Side-chain requirements of a small binder against profilin

A shallow protein surface that mixes greasy and charged groups poses a chemical problem: a binder must cover the nonpolar area without stranding polar atoms away from water. The site studied here, on a profilin from Plakobranchidae, presented such a mixture, mostly on helices. All structures and binding outcomes below came from computation, and none was measured.

Target sequence: MSSWDTYVDNLEKGLGQCKYVAILGKSGDSPLSIWAESPDKSSLNPSHAELLSVAASVMKEDNSLMGTGLQLGGVKFACIRSEPGVLICQGKYENKDYSLVFASTGNCLLIGFNPQAEVKTTKVREAVEVMKNYLKEAGY

Starting binder, 65 residues: NKLSPAAEREMNDQGFFLMMNMMGAKDNGDKKEIKALMKELKEVYKDHPKLLRKALKRLKKMMNQ

At the start, the binder's first helix laid Phe16, Phe17 and Met20 against the target, flanked by the polar Asp13 and Asp27. Its third helix contributed Arg58 and Met62. Each variant was made from the best design so far, called the incumbent, and compared with it. All mutations were in the binder.

Variant 1, asparagine 21 to alanine with arginine 58 to isoleucine, was predicted to be severely harmful. Asn21 had hydrogen-bonded to target Asn10, and Arg58 had rested against target Glu137. Neither nonpolar replacement complemented such polar partners, but with no reliable complex to inspect, their effects could not be separated.

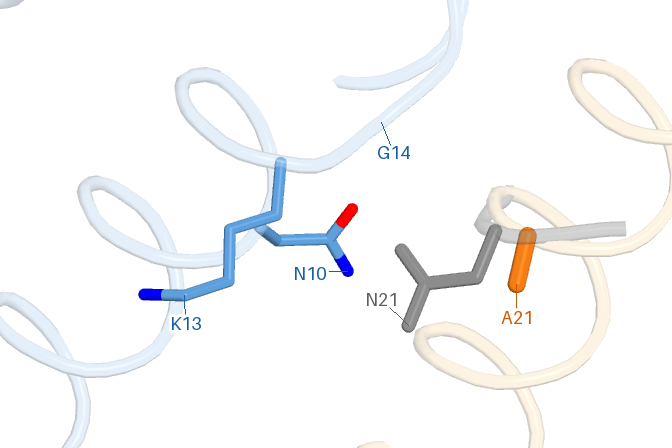
Asparagine 21 to alanine near target Asn10, Lys13 and Gly14, with the old side chain gray, the new one orange and target residues blue. Only one of the repeated predictions is pictured each time, with dashes for its possible hydrogen bonds; the text counts only contacts that most of the models share.

Variant 2 combined phenylalanine 17 to methionine, methionine 20 to arginine, asparagine 21 to aspartate and glutamine 65 to glutamate. Binding was predicted to weaken greatly, and the placement became uncertain. Phe17 had covered target Thr6, Tyr7 and Asn10, while Met20 had touched target Ala127 and Val130. Losing a ring and putting charge on a nonpolar patch seemed likelier causes than the changes to the hydrogen-bonding residues 21 and 65.

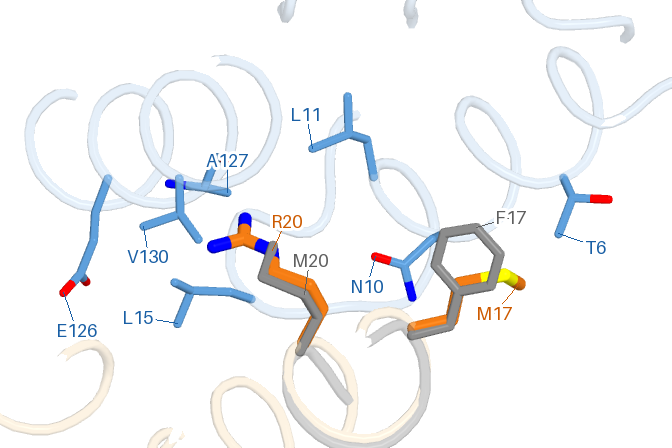
Methionine 20 to arginine and phenylalanine 17 to methionine, overlaid near target Thr6, Asn10, Ala127 and Val130.

Variant 3 carried arginine 9 to glutamine, glutamate 10 to aspartate, phenylalanine 16 to tyrosine and phenylalanine 17 to leucine, a set predicted to be very damaging. No dependable binding mode emerged. Binder positions 9 and 10 had contributed little contact, whereas Phe16 had nestled against target Val130, Met131 and Tyr134. A hydroxyl may have suited that greasy setting poorly, and leucine lacked the flat face of Phe17.

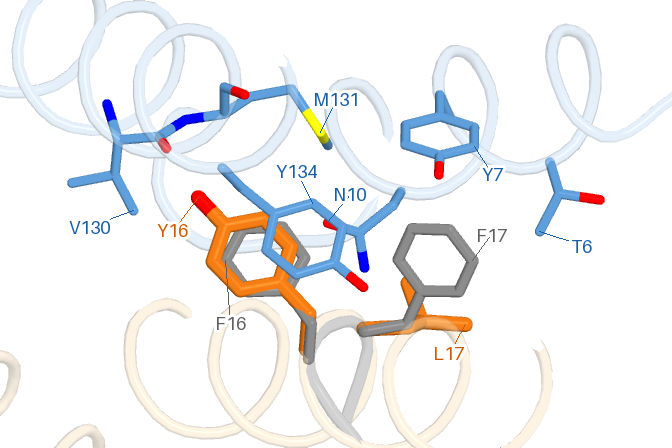
Phenylalanine 17 to leucine and phenylalanine 16 to tyrosine, overlaid near target Tyr7, Val130, Met131 and Tyr134.

Variant 4, methionine 19 to alanine with leucine 56 to methionine, was predicted to be helpful and became the incumbent. Neither position touched the target steadily before or after, so any effect was presumably indirect. Binder Arg9 gained packing and a hydrogen bond with target Tyr140, and binder Met23 reached target Glu126. The hydrogen bonds from binder residues 17 and 21 to target Asn10 disappeared, suggesting that they were dispensable, and Arg58 stopped packing against target Glu137.

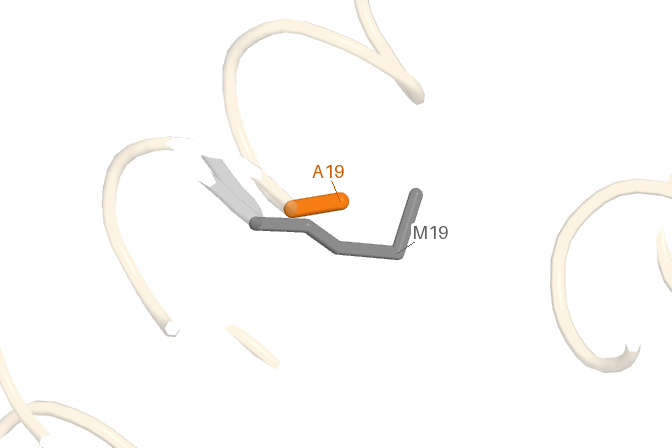
Methionine 19 to alanine, with no target residue close enough to draw.

In variant 5, arginine 9 to glutamate, phenylalanine 17 to leucine, methionine 23 to threonine and glutamine 65 to lysine were predicted to weaken binding sharply. Arg9 had hydrogen-bonded to target Tyr7 and Tyr140, and Met23 had spanned target Leu15, Glu126 and Val130; Gln65 had been marginal. Charge reversal and two smaller side chains could each have contributed to the loss of a well-defined complex.

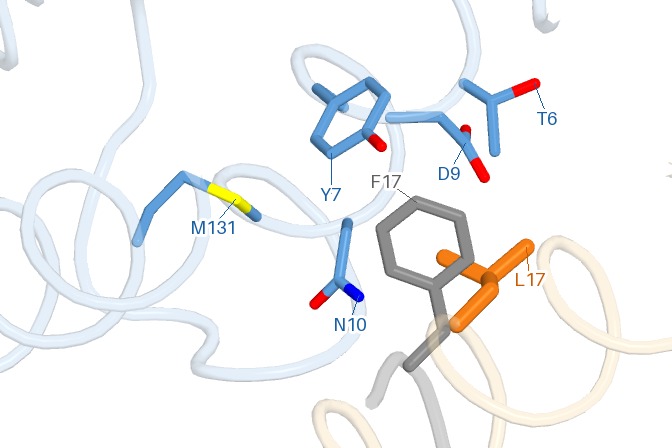
Phenylalanine 17 to leucine beside target Thr6, Tyr7 and Asn10.

Variant 6, aspartate 13 to proline with arginine 58 to lysine, was predicted to be highly damaging and gave no trustworthy arrangement. Asp13 had hydrogen-bonded to target Tyr7 and Tyr134. Proline could not replace its carboxylate and tends to distort helices. It was the stronger suspect, since lysine kept the charge with which Arg58 had paired with target Glu137.

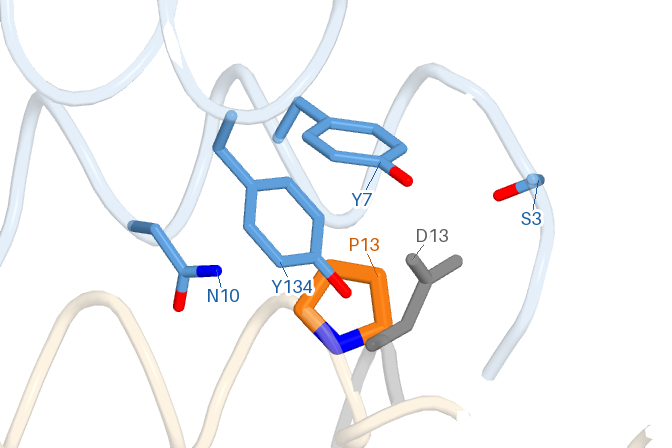
Aspartate 13 to proline near target Tyr7 and Tyr134.

Variant 7 paired phenylalanine 17 to leucine with methionine 62 to glutamine. The pair was predicted to be very harmful, leaving the binder's position unresolved. Met62 had lain on target Val130, a poor partner for a polar amide. Leu17 had now appeared in several unfavorable variants, suggesting that hydrophobicity alone could not replace the ring beside target Tyr7.

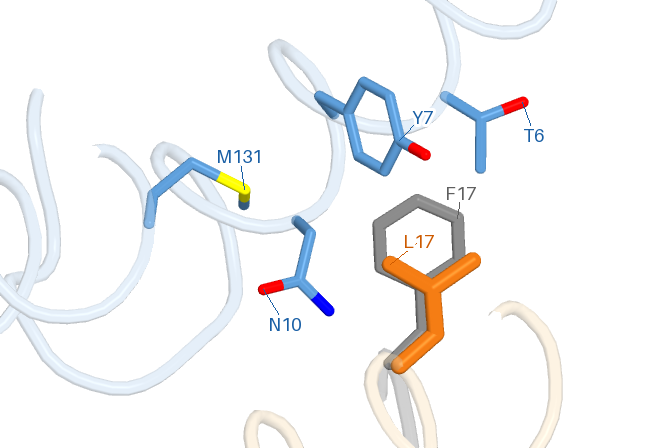
Phenylalanine 17 to leucine among target Thr6, Tyr7, Asn10 and Met131.

Variant 8 introduced glycine 24 to alanine, leucine 52 to glycine, leucine 59 to valine and lysine 61 to arginine. It was predicted to strengthen binding and replaced the incumbent. Arg61 formed a salt bridge with target Glu137, where lysine had held no steady contact. Ala24 only grazed target Leu15, as glycine had, but may have stabilized its helix; binder positions 52 and 59 stayed off the interface. The bridge was a plausible but unisolated contributor.

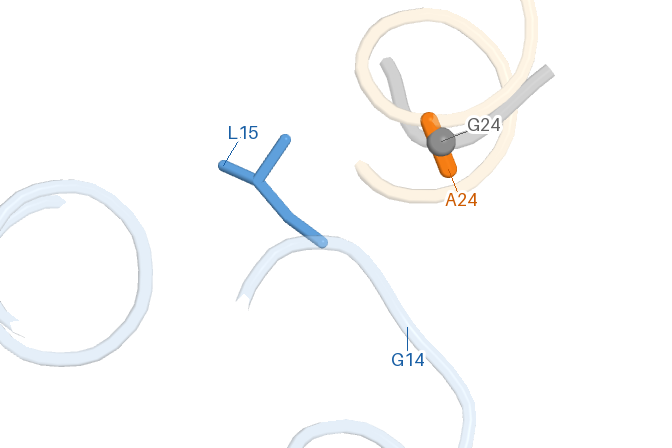
Glycine 24 to alanine near target Gly14 and Leu15.

Variant 9, aspartate 13 to tyrosine with aspartate 27 to glutamate, was predicted to do great harm. The model found no convincing complex. A bulky ring probably could not reproduce the compact hydrogen bonding of Asp13 to target Ser2, Tyr7 and Tyr134. Glutamate preserved the charge of Asp27 but may have overreached its salt-bridge partner, target Lys123.

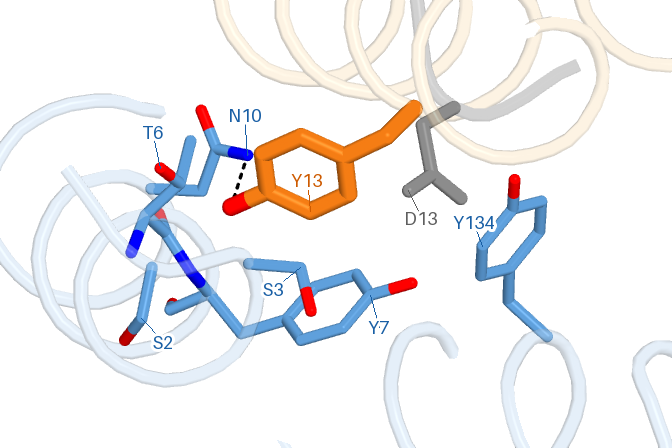
Aspartate 13 to tyrosine near target Ser2, Tyr7 and Tyr134.

For variant 10, aspartate 13 to methionine, phenylalanine 16 to arginine, alanine 24 to glutamine and arginine 58 to tyrosine were predicted to be severely damaging. Ala24 had hardly engaged the target, but the other mutations removed the carboxylate from the target's tyrosines, aimed a charge at its Val130 and Met131, and took a cation from its Glu137. Any of these could explain why no credible fit remained.

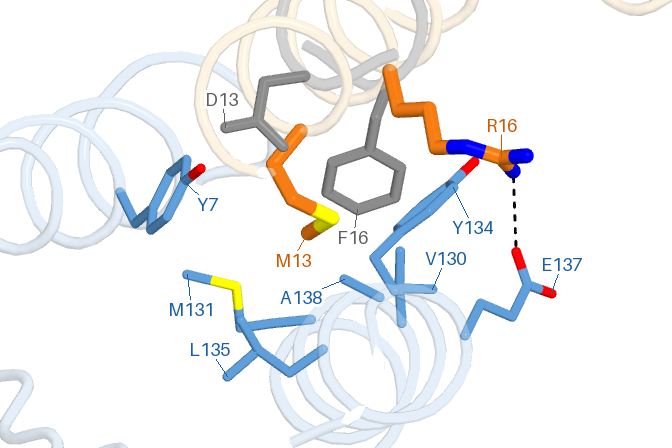
Aspartate 13 to methionine and phenylalanine 16 to arginine near target Tyr7, Met131 and Tyr134.

Variant 11 contained asparagine 12 to glutamate, phenylalanine 16 to glutamine, methionine 20 to lysine and asparagine 21 to isoleucine. Binding was predicted to be much weaker, with no settled orientation. Asn12 had made a backbone hydrogen bond with target Tyr134, and Asn21 had merely brushed target Asn10. The likelier problem was that both Phe16 and Met20, which had covered target Val130, became polar.

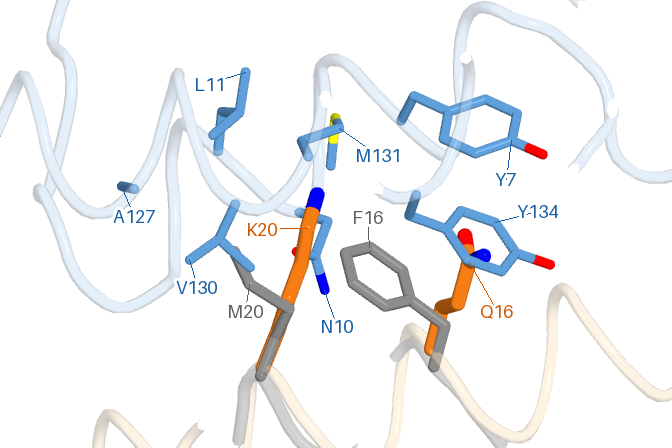
Methionine 20 to lysine and phenylalanine 16 to glutamine, overlaid near target Ala127, Val130 and Met131.

Variant 12 brought together asparagine 21 to aspartate, glutamate 40 to glutamine, lysine 57 to alanine and asparagine 64 to alanine. It was predicted to be advantageous and became the incumbent. Position 21 lost its faint contact with target Asn10, and the others had none before or after, so contacts did not explain the gain. The result did suggest that Asp21 had not been the main liability in variant 2.

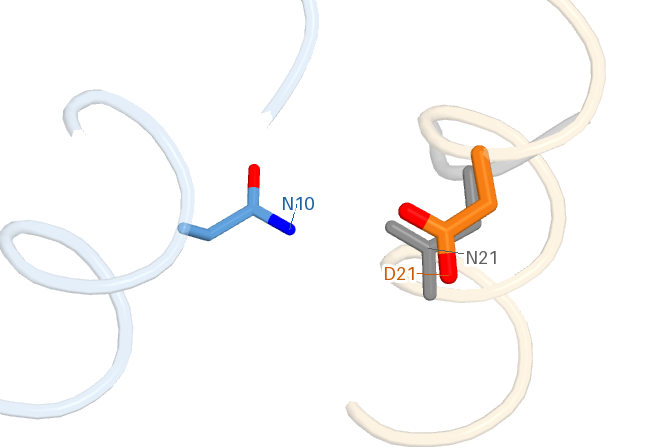
Asparagine 21 to aspartate near target Asn10.

Variant 13, with aspartate 13 to lysine, phenylalanine 16 to tryptophan, phenylalanine 17 to tyrosine and arginine 58 to glutamate, was predicted to be strongly harmful. Its placement was unreliable. Both rings stayed aromatic but grew, possibly crowding target Tyr7 and Met131. The charge reversals also removed the acceptor for the target's tyrosine hydroxyls and set an acid against target Glu137.

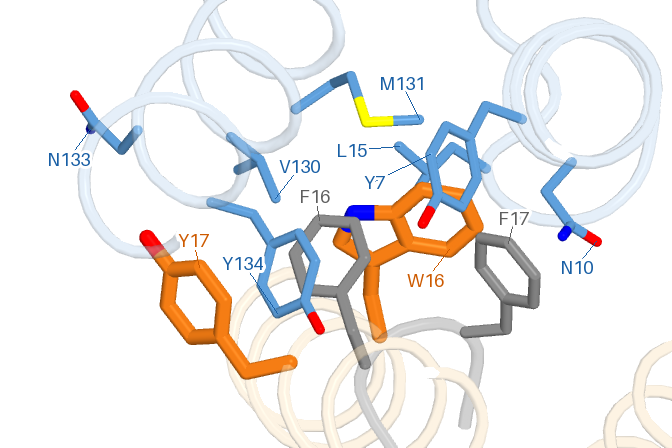
Phenylalanine 16 to tryptophan and phenylalanine 17 to tyrosine near target Tyr7, Val130, Met131 and Tyr134.

Variant 14, arginine 58 to lysine with arginine 61 to glutamine, was predicted to weaken binding, plainly but not drastically. Lys58 kept the salt bridge to target Glu137 but lost arginine's packing on target Tyr134, while neutral Gln61 lost its bridge altogether. Elsewhere, binder Met20 gained contact with target Leu15, but Arg9 lost its hydrogen bond to target Tyr140 and Met62 left target Val130. Arginine apparently offered useful shape as well as charge.

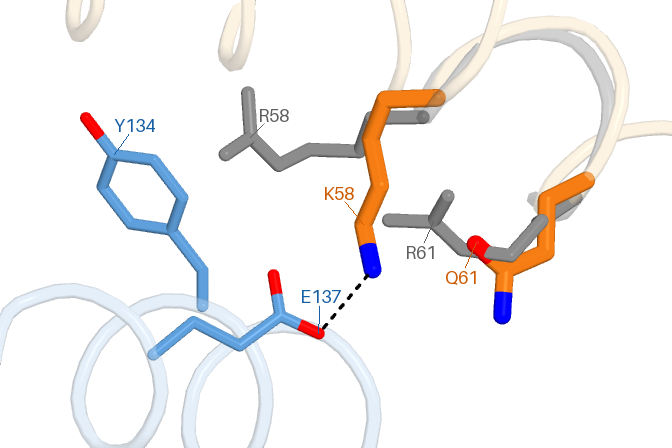
Arginine 58 to lysine and arginine 61 to glutamine beside target Tyr134 and Glu137.

In variant 15, arginine 9 to methionine, aspartate 13 to valine, methionine 20 to tyrosine and methionine 62 to tyrosine were predicted to be extremely damaging, and no clear complex resulted. Methionine could not supply the hydrogen bonds of Arg9 to target Tyr140 and the Ala138 backbone, nor valine those of the Asp13 side chain. Rigid rings may also have fitted around target Val130 less well than flexible methionines.

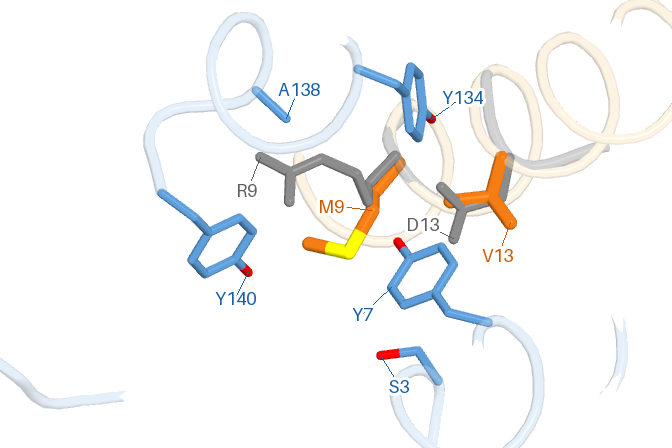
Arginine 9 to methionine and aspartate 13 to valine, overlaid near target Tyr7, Tyr134, Ala138 and Tyr140.

Variant 16 joined arginine 9 to methionine, phenylalanine 16 to leucine, aspartate 27 to glutamate and arginine 58 to histidine. It was predicted to weaken binding greatly and could not be positioned with assurance. Leucine offered target Met131 and Tyr134 less surface, and histidine, shorter and mostly neutral, was a poor partner for target Glu137. Met9 again lacked side-chain donors, and Glu27 may have approached the like charge of target Glu126.

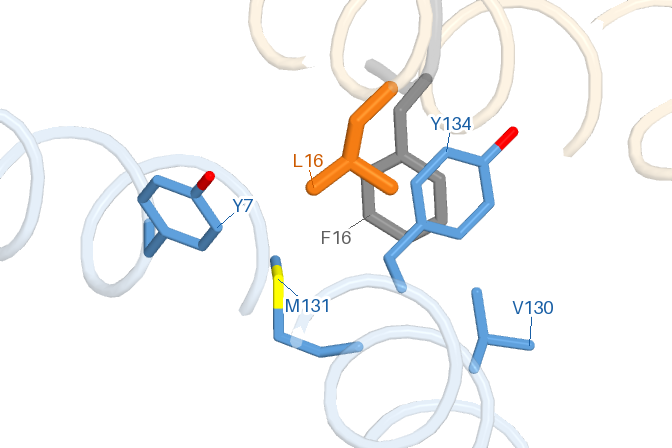
Phenylalanine 16 to leucine near target Val130, Met131 and Tyr134.

Variant 17, aspartate 13 to isoleucine with phenylalanine 16 to tryptophan, was predicted to be very harmful and yielded no firm geometry. Both binder positions had engaged target Tyr134. Isoleucine probably left that hydroxyl without its partner, while the larger indole may have overfilled the space beside it.

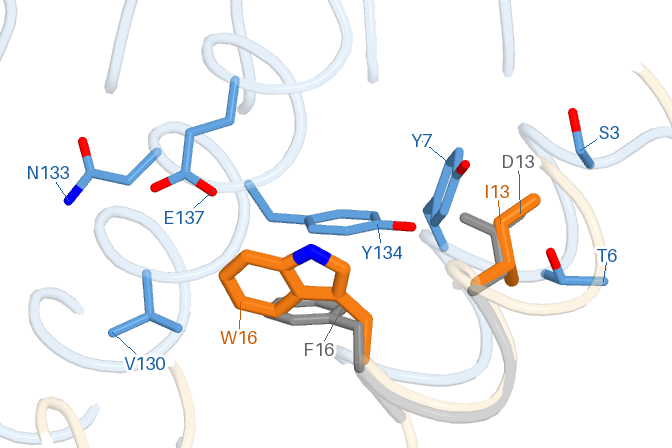
Aspartate 13 to isoleucine and phenylalanine 16 to tryptophan, overlaid near target Tyr7, Val130 and Tyr134.

Variant 18, phenylalanine 16 to leucine with arginine 58 to glutamate, was predicted to be heavily damaging. The modelled binder moved: Leu16 lay on target Ile80, Arg81 and Ile88, while Glu58 touched target Met66 and hydrogen-bonded to the target Ser82 backbone. Reduced packing and repulsion from target Glu137 may have disfavored the original site, and the new contacts did not compensate.

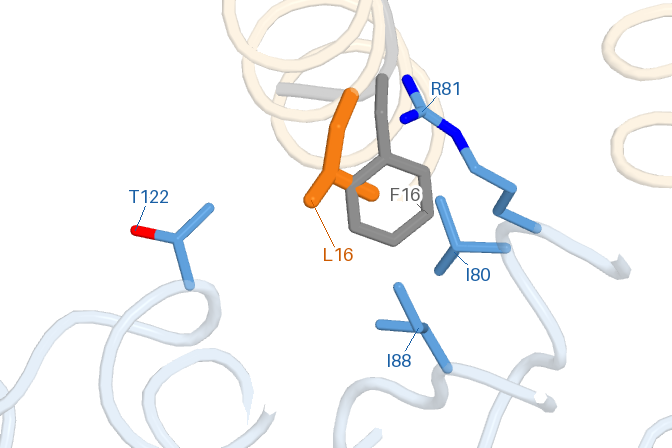
Phenylalanine 16 to leucine, superposed near target Ile80, Arg81 and Ile88.

The best design overall was variant 12, which also carried the mutations of variants 4 and 8. It was predicted to bind far better than the starting design, with a confidently modelled interface.

Final binder: NKLSPAAEREMNDQGFFLAMDMMAAKDNGDKKEIKALMKQLKEVYKDHPKLGRKAMARVKRMMAQ

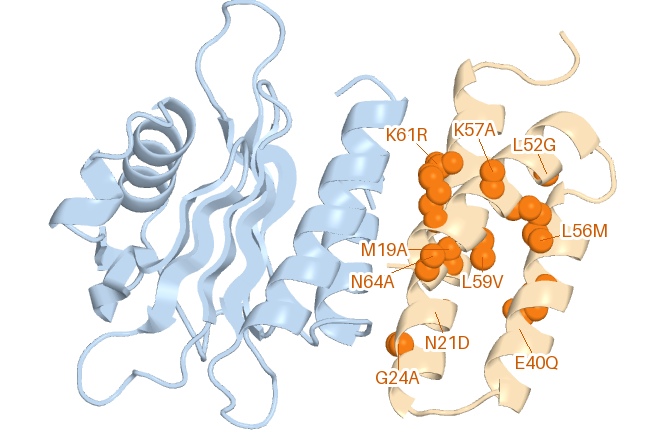
The final complex, with the target pale blue, the binder pale orange and side chains that differ from the start as orange spheres.

Because mutations always came in groups, preferences at single positions remained inferences. The predictions favored a nonpolar center on the binder: Phe16 against target Val130, Met131 and Tyr134, Phe17 against target Thr6, Tyr7 and Asn10, and flexible methionines at 20, 23 and 62 around target Val130. Around it they favored matched polar groups: a short acid at 13 for target Tyr7 and Tyr134, Asp27 for target Lys123, Arg9 for target Ala138 and Tyr140, and arginines at 58 and 61 for target Glu137.

The predictions disfavored variants that resized either phenylalanine, put polar groups in the center, replaced Asp13 or removed positive charge near target Glu137. Every predicted gain kept the central side chains intact and altered only positions that had previously made little or no contact with the target.